A surface that mixes long, positively charged side chains with hydrophobic ones poses a chemical problem: a binder must replace the water around the charges with suitable partners while also fitting the nonpolar patches. Here that surface belongs to a DUF4258 domain-containing protein from Micromonosporaceae, and the binder is an antibody Fv. All structures and outcomes are computed, and none has been checked by experiment.

Target: MPELWPEGTEWDDGNFGHATAHGISADEIDQVIANGPVYRRNKRGRSADYLALGTTDGGRRVVVAVEWRPATRRVRPITAWEEGQ

Starting design: VH: QVQLQESGPGLVKPSETLSLTCTVSGYSIDDGDDLGWIRQPPGKGLEWIGSIEVGVTPFYNPSLKTRVTISVDTSKNQFSLKLSSVTAADTAVYYCARSDDDSESDSEFYFDAFDIWGQGTMVTVSS VL: QSALTQPPSASGSPGQSVTISCTGTSSDFGGGTEVSWYQQHPGKAPKLMIYETSKRPSGVPDRFSGSKSGNTASLTVSGLQAEDEADYYCSSGDLWVPYVFGGGTKLTVL

This is the structural model for those sequences.
């Protein structure tokens, strides 16, 4: 059964800089996660567990690589990029 | 030996729901591979319907998305297709298939090909 | 990803080489997109012949080779044999639509 049902994002000093390094702001990443993205499992051996595929409120198509935090039911963004960049 | 086998009714009436099951043997579907449904109308080409990886939401062909549901039953090592509101255009051979885990590529845009296919099952939509 | 274009047919004589093309747009094949090729005999399921543009699964003879240049992927069948007579489909995709098939090419061995 799918257990991935995130309640929000997790931001800390360790992920803000690299998650926002490719032109997608933290607010836009939060929007993608809040807007009900489609999740795909990331490749084995990668630090991020899943890819979240969705859109910002402004309509940008964005992929967010995330770690899943089941204890808090949050996803922790690792990196993000716009489709087509 | 990995094997996939489709099962379900071969005849479906228009406006009803087409429902198929793929039974997987020789490995556990929990292993993180993509599990897909592909169809082929008689005398025509292949069309991807959708895929699912256990633990995540399924992906669907945008042309079919509003009518397709793909689900898994890990206790039976099975995954299923439901296609609602069928018409004669949905008459096809339906295949289930597996896309194996990733190669050595670092690209996020890389997807493994379907390396194991079921034998296919013909579904006819007829009034 | 949109449609991938293949010629509807191709032919060759035993022992010769035949190349089947698969043409996409620059958005289909830019950015390192990989292509796969499937063989399908009548009444049978497709069989994977080439993955990652040029790699062969175990058990596929080395007379099947794949390549890609610009917007065109190619499957070359050398040393053509009677059993190579089949339909051939290319496939490619991205994160959003992972699997798009070409229209298919019927290969006839003369």
């Amino acid at each position: 059964m799918p257990e991935l049902w995130p309640e929000g994002t997790e931001w800390d000093d360790g992920n803000f800089g690299h998650a926002t390094a490719h032109g997608i702001s933290a607010d836009e990443i939060d929007q993608v996660i809040a807007n009900g993205p489609v999740y795909r499992r990331n490749k084995r051996g990668r630090s991020a567990d899943y890819l979240a595929l969705g859109t910002t409120d402004g309509g940008r198509r964005v992929v967010v690589a995330v770690e899943w935090r089941p204890a808090t039911r949050r996803v922790r963004p690792i990196t993000a990029w716009e489709e087509g960049q | 030996q990995v094997q996939l086998q489709e099962s379900g009714p071969g005849l479906v009436k228009p406006s009803e729901t087409l429902s198929l099951t793929c039974t997987v043997s020789g490995y556990s579907i929990d292993d993180g591979d993509d599990l897909g449904w592909i169809r082929q109308p008689p005398g025509k080409g292949l069309e991807w319907i959708g895929s699912i990886e256990v633990g995540v939401t399924p992906f669907y062909n945008p042309s079919l998305k509003t009518r397709v549901t793909i689900s898994v039953d890990t206790s039976k090592n099975q995954f299923s297709l439901k296609l609602s509101s069928v018409t004669a255009a949905d008459t096809a051979v339906y295949y289930c298939a597996r896309s194996d885990d990733d190669s050595e590529s670092d690209s996020e845009f890389y997807f493994d090909a379907f390396d194991i296919w079921g034998q296919g099952t013909m579904v006819t939509v007829s009034s | 990803q949109s449609a991938l274009t293949q010629p509807p047919s191709a032919s060759g004589s035993p022992g010769q080489s035949v190349t089947i093309s698969c043409t996409g747009t620059s958005s289909d094949f830019g950015g390192g997109t990989e292509v796969s090729w499937y063989q399908q005999h009548p009444g049978k399921a497709p069989k994977l012949m080439i993955y990652e543009t040029s790699k062969r699964p175990s058990g596929v003879p080395d007379r099947f080779s794949g390549s890609k240049s610009g917007n065109t992927a190619s499957l070359t069948v050398s040393g053509l044999q009677a059993e190579d007579e089949a339909d051939y489909y290319c496939s490619s995709g991205d994160l959003w639509v992972p699997y798009v098939f070409g229209g298919g090419t019927k290969l006839t061995v003369l």

HC and LC mark the antibody's heavy and light chains, each numbered sequentially, and target residues carry no chain label. Each mutant is built from and compared with the template, the best design so far.

## Mutant 1

Q: What do HC Thr57Lys and HC Asp106Glu do together?

A: The predicted effect is negative. HC Thr57 in CDR-H2 only grazes Val38 and Tyr39, as HC Asp106 in CDR-H3 does Lys43 and Arg46. A lysine may be unwelcome near so many positive charges, but the mutant cannot be placed reliably enough to tell.

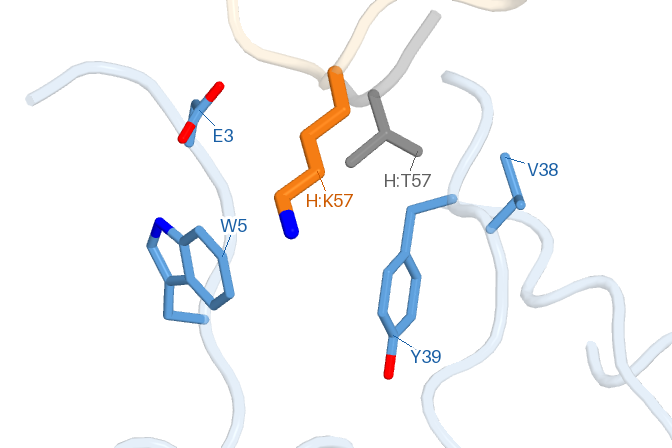
HC Thr57Lys near target Glu3, Trp5, Val38 and Tyr39, with the old side chain gray, the new one orange and target residues blue. These views use one predicted model apiece and draw its polar contacts as dashes; the description keeps to bonds found in a majority of the models.

## Mutant 2

Q: How does the design respond to HC Gly55Phe, HC Phe59Ile and LC Pro98Glu?

A: It is predicted to bind worse. In CDR-H2, HC Gly55 lies near Glu3, Leu4 and Arg41, while HC Phe59 rests on Val38 and Arg40. LC Pro98 in CDR-L3 brushes Arg40. No dependable complex emerges, though replacing glycine and proline could disturb both loops.

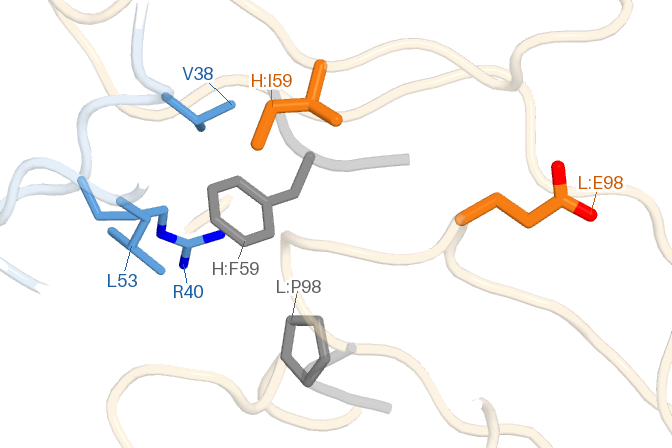
HC Phe59Ile and LC Pro98Glu with target Val38, Arg40 and Leu53.

## Mutant 3

Q: What follows from HC Glu53Gln, HC Phe109Tyr and HC Tyr110Glu?

A: A predicted gain, making this the template. HC Gln53 in CDR-H2 gives up the salt bridge to Arg41 but keeps the packing and the hydrogen bond to its backbone. Two marginal CDR-H3 positions become engaged: HC Tyr109 makes a backbone hydrogen bond to Lys43, and HC Glu110 pairs with Arg40. HC Gly55 also gains a main-chain bond with Glu3, and LC Pro98 settles against Arg40. The acid may be better placed now, but the three substitutions share the credit.

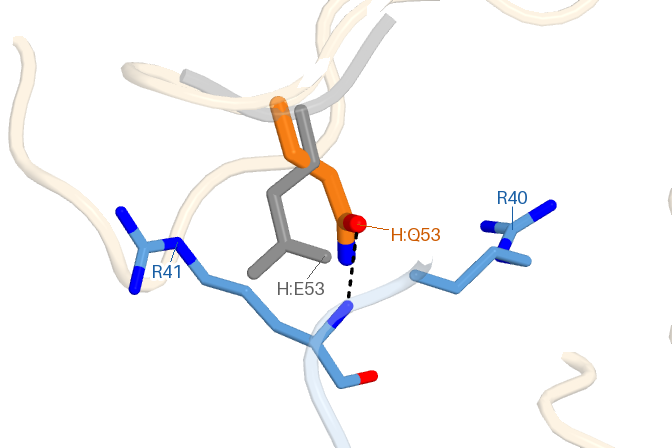
HC Glu53Gln with target Arg40 and Arg41.

## Mutant 4

Q: Where do HC Thr57Asp and HC Phe59Leu lead?

A: They are predicted to be harmless but no help, so the template stays. HC Asp57 loses threonine's packing on Pro2, and HC Leu59 holds Val38 and Arg40 without reaching Leu53. New salt bridges to Arg44 and Arg41, and LC Leu95 packing on Leu53, may compensate.

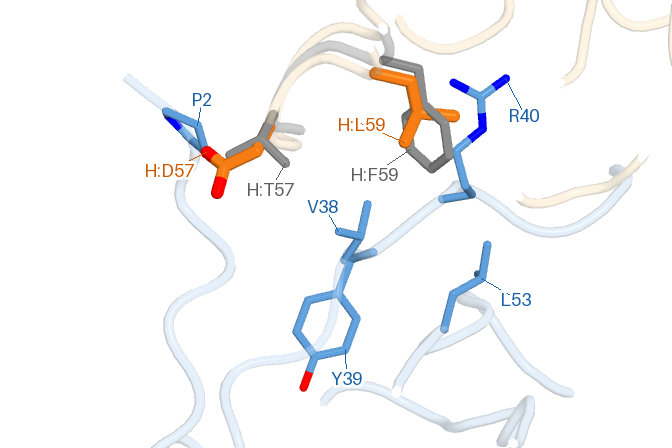
HC Phe59Leu and HC Thr57Asp with target Pro2, Val38, Tyr39, Arg40 and Leu53.

## Mutant 5

Q: What if HC Phe59Leu comes with HC Ser103Glu?

A: Predicted binding is about the same, and neither is kept. LC Leu95 again picks up Leu53 as HC Leu59 lets go. In CDR-H3, where serine only skimmed Lys43, HC Glu103 packs on Arg44 and forms a salt bridge with it. An extra charge pair need not pay, perhaps because water already serves both partners well.

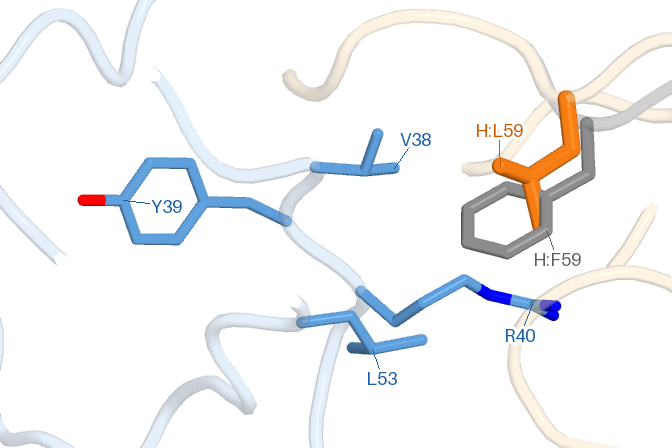
HC Phe59Leu with target Val38, Tyr39, Arg40 and Leu53.

## Mutant 6

Q: What comes of HC Val56Thr, HC Thr57Pro and LC Pro98Arg?

A: A large predicted loss. In the template, HC Val56 in CDR-H2 packs on Tyr39 and Tyr50, HC Thr57 on Pro2, and LC Pro98 on Arg40. The mutant's position is uncertain, but a hydroxyl against the aromatic patch and an arginine beside Arg40 are plausible liabilities.

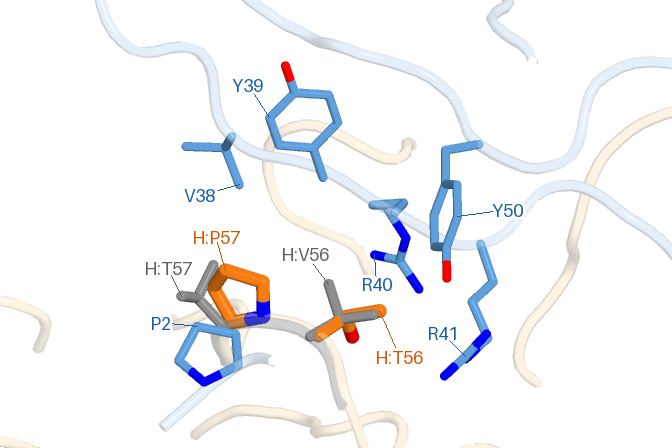
HC Val56Thr and HC Thr57Pro, overlaid on the template's pose, with target Pro2, Tyr39 and Tyr50.

## Mutant 7

Q: How do HC Gln53Leu and HC Asp101Ile fare?

A: The pair is predicted to be harmful. HC Gln53 bonds to the backbone of Arg41, which a leucine side chain cannot do, and HC Asp101 in CDR-H3 lies against Arg44, whose charge isoleucine cannot balance. Lost polar partners are a reasonable guess, with no trustworthy model to confirm it.

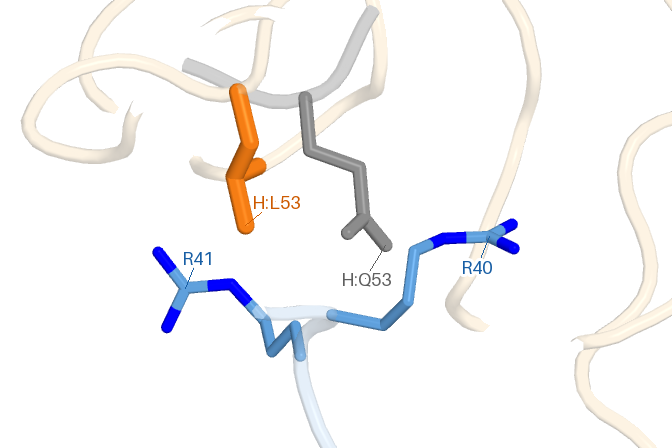
HC Gln53Leu with target Arg40 and Arg41.

## Mutant 8

Q: What happens with HC Asp100Gly, HC Asp106Pro and LC Leu95Phe?

A: Binding is predicted to be worse. The template's HC Asp100 in CDR-H3 pairs with Arg44, HC Asp106 grazes Arg46, and LC Leu95 in CDR-L3 fits against Leu51 and Val63. The mutant finds no clear placement, so lost charge, altered loop shape and crowding by the ring all remain possible.

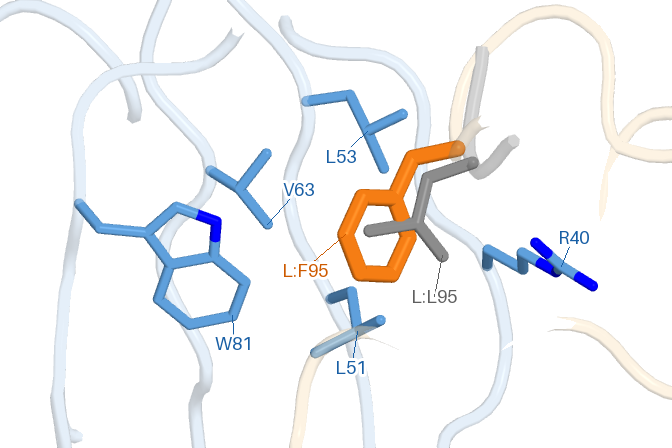
LC Leu95Phe with target Leu51, Leu53, Val63 and Trp81.

## Mutant 9

Q: What is the effect of HC Gly32Asn with HC Thr57Pro?

A: The predicted effect is neutral, leaving the template in place. HC Asn32 in CDR-H1 turns a glancing contact with Arg44 into a hydrogen bond, while HC Pro57 packs on Leu4 instead of Pro2. HC Gly55 loses its bond to Glu3, so gains and losses may cancel. Proline is tolerated here, making it a less likely sole cause of mutant 6's loss.

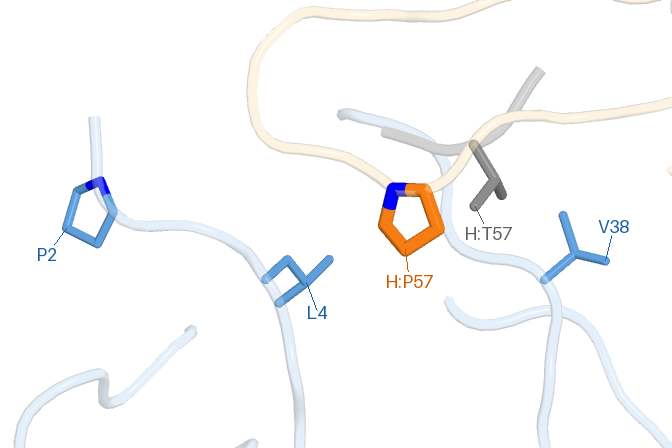
HC Thr57Pro with target Pro2, Leu4 and Val38.

## Mutant 10

Q: What about HC Asp31Asn and HC Asp34Glu, both in CDR-H1?

A: No real change is predicted, and the template stands. HC residue 31, previously without a steady contact, makes a backbone hydrogen bond to Arg44, while HC Phe59 slips off Leu53. HC Glu34 preserves the salt bridge to Arg40, suggesting that either acid can serve.

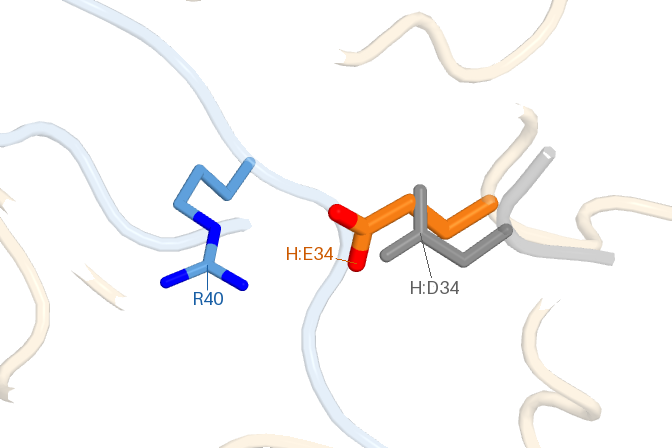
HC Asp34Glu with target Arg40.

## Mutant 11

Q: How do HC Asp34Phe, HC Asp100Gly and HC Ser107Gly compare with the template?

A: Their predicted effect is negative. They remove the acids that pair with Arg40 and Arg44, and may loosen CDR-H3 where HC Ser107 makes a backbone hydrogen bond to Lys43. The modelled complex is too uncertain to separate these explanations.

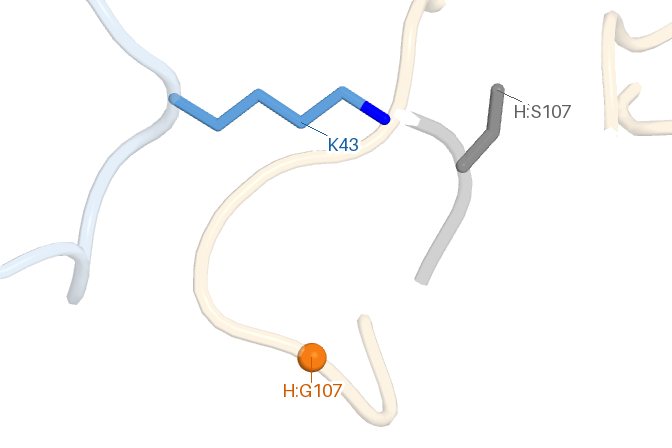
HC Ser107Gly, overlaid on the template's pose, with target Lys43.

## Mutant 12

Q: What results from HC Phe59Tyr and LC Leu95Ile?

A: A predicted loss. The first adds a hydroxyl to a ring resting on Val38, Arg40 and Leu53, and the second moves a branch in the side chain touching Leu51 and Val63. These patches may be sensitive to shape, although the mutant yields no reliable contacts to inspect.

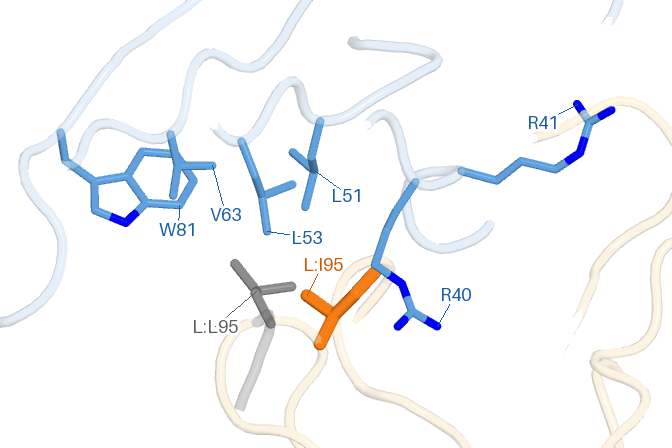
LC Leu95Ile, overlaid on the template's pose, with target Leu51, Leu53, Val63 and Trp81.

## Mutant 13

Q: What do HC Val56Leu and HC Ser107Ala bring?

A: They are predicted to be helpful, and the mutant becomes the template. HC Leu56 keeps valine's contacts with Tyr39 and Tyr50 and extends to Leu4, Arg40 and Arg41. HC Ala107 retains the backbone bond to Lys43, which needs no serine hydroxyl. HC Asp31 also pairs with Arg41, and LC Leu95 reaches Leu53. Fuller packing by HC Leu56 is a plausible cause, though it is not tested alone.

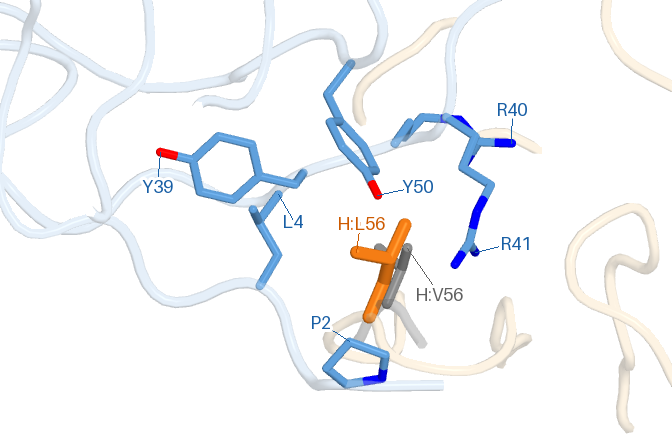
HC Val56Leu with target Leu4, Tyr39, Arg40, Arg41 and Tyr50.

## Mutant 14

Q: What do HC Val54Ala and LC Trp96Phe do?

A: This mutant is predicted to bind worse. In CDR-L3, the smaller ring keeps Leu53, Arg61 and Glu83, trading Gly54 for Val63. HC Ala54 in CDR-H2 keeps its backbone bond to Arg41, but HC Asp31 loses its packing and salt bridge there, and HC Asp101 its salt bridge to Arg44. The damage may therefore be indirect.

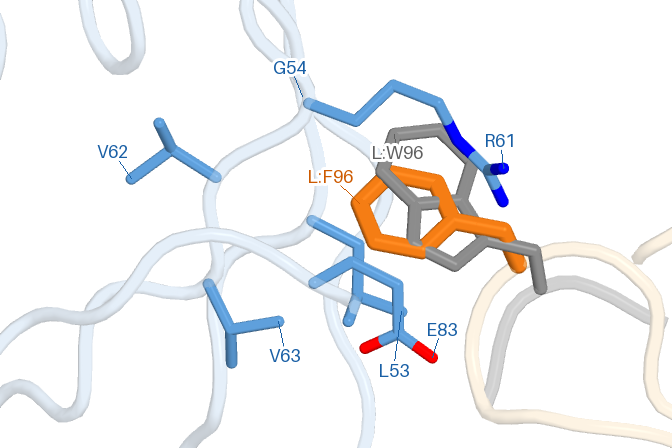
LC Trp96Phe with target Leu53, Gly54, Arg61, Val63 and Glu83.

## Mutant 15

Q: What if LC Trp96Phe is paired with HC Phe59Leu?

A: The predicted effect is positive, and both enter the template. LC Phe96 keeps all of tryptophan's contacts and adds Val62 and Val63, while HC Leu59 holds Val38 and Arg40 but releases Leu53. LC Asp94 gains a salt bridge to Arg61, HC Gln53 packs on Arg40, and HC Thr57 on Pro2. Since HC Phe59Leu appeared in two neutral mutants, the smaller LC ring may be what helps, but the pair could act together.

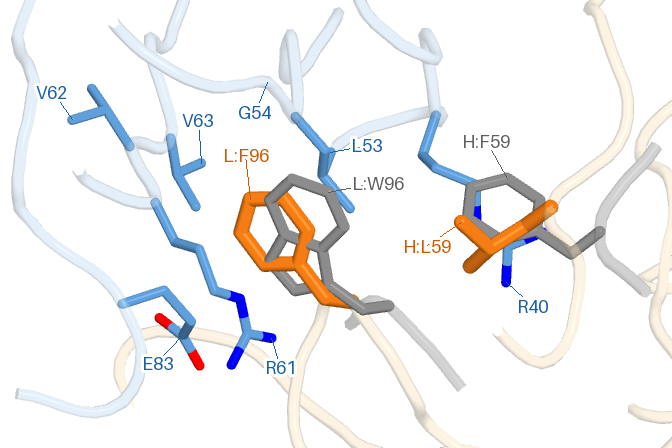
LC Trp96Phe and HC Phe59Leu with target Arg40, Leu53, Arg61, Val62 and Val63.

## Mutant 16

Q: How does HC Val54Ala fare alongside HC Asp100Gly?

A: The combination is predicted to be harmful. HC Ala54 still bonds to Arg41, and HC residue 100 has no steady contact before or after. Yet HC Asp31 stops packing on Arg41, HC Ala107 loses its bond to Lys43, and HC Tyr109 leaves Trp81. The original side chains may help hold the loops in shape.

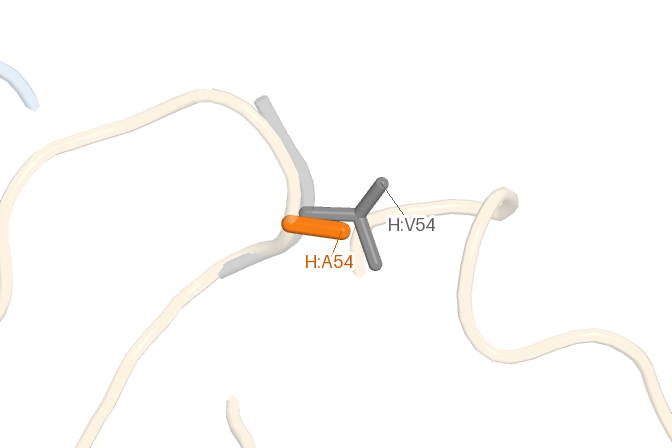
HC Val54Ala, with no target residue close enough to draw.

## Mutant 17

Q: And HC Val54Ala with LC Glu34Tyr?

A: The result is a predicted loss. LC residue 34 in CDR-L1 has no lasting target contact in either form, and the backbone bond from HC residue 54 survives. HC Asp102 gains a salt bridge to Arg44, but HC Asp31 again loses its packing on Arg41. That happens in every HC Ala54 mutant, suggesting that valine supports this contact indirectly.

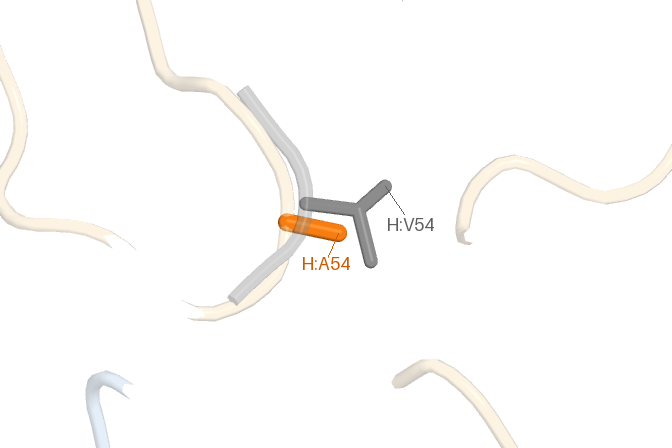
HC Val54Ala, shown without nearby target residues.

## What the target wants

The best design is mutant 15, carrying HC Glu53Gln, Val56Leu, Phe59Leu, Ser107Ala, Phe109Tyr and Tyr110Glu, plus LC Trp96Phe. It is predicted to bind far better than the start, with moderate confidence in the modelled interface.

Final design: VH: QVQLQESGPGLVKPSETLSLTCTVSGYSIDDGDDLGWIRQPPGKGLEWIGSIQVGLTPLYNPSLKTRVTISVDTSKNQFSLKLSSVTAADTAVYYCARSDDDSESDAEYEFDAFDIWGQGTMVTVSS VL: QSALTQPPSASGSPGQSVTISCTGTSSDFGGGTEVSWYQQHPGKAPKLMIYETSKRPSGVPDRFSGSKSGNTASLTVSGLQAEDEADYYCSSGDLFVPYVFGGGTKLTVL

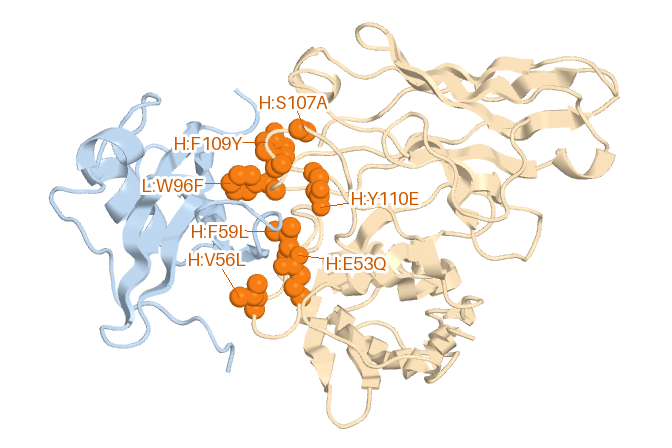
The whole final complex, with the target pale blue, the binder pale orange and side chains that differ from the start as orange spheres.

The predictions favor well-fitted hydrophobic side chains on the target's strands. Leucine suits HC 56, against Tyr39 and Tyr50, and HC 59, against Val38 and Arg40. LC Leu95 and LC Phe96 cover the patch around Leu51, Leu53 and Val63, while HC Tyr109 rests on Trp81.

Around this packing, they favor acids facing the positive charges: HC Asp34 at Arg40, LC Asp94 at Arg61 despite nearby Glu83, and HC Glu110, which now pairs with Lys43. Backbone hydrogen bonds tie HC residues 31, 53 and 54 to Arg41, HC Gly55 to Glu3, and HC Ala107 to Lys43 and Arg46. A polar side chain at HC 53 and valine at HC 54 appear worth keeping.

With the caution that every substitution is tested in company, the predictions discourage adding positive charge, replacing interface acids with nonpolar residues, reshaping LC Leu95, and trimming HC Val54 or HC Asp100. Extra salt bridges do not guarantee a predicted gain.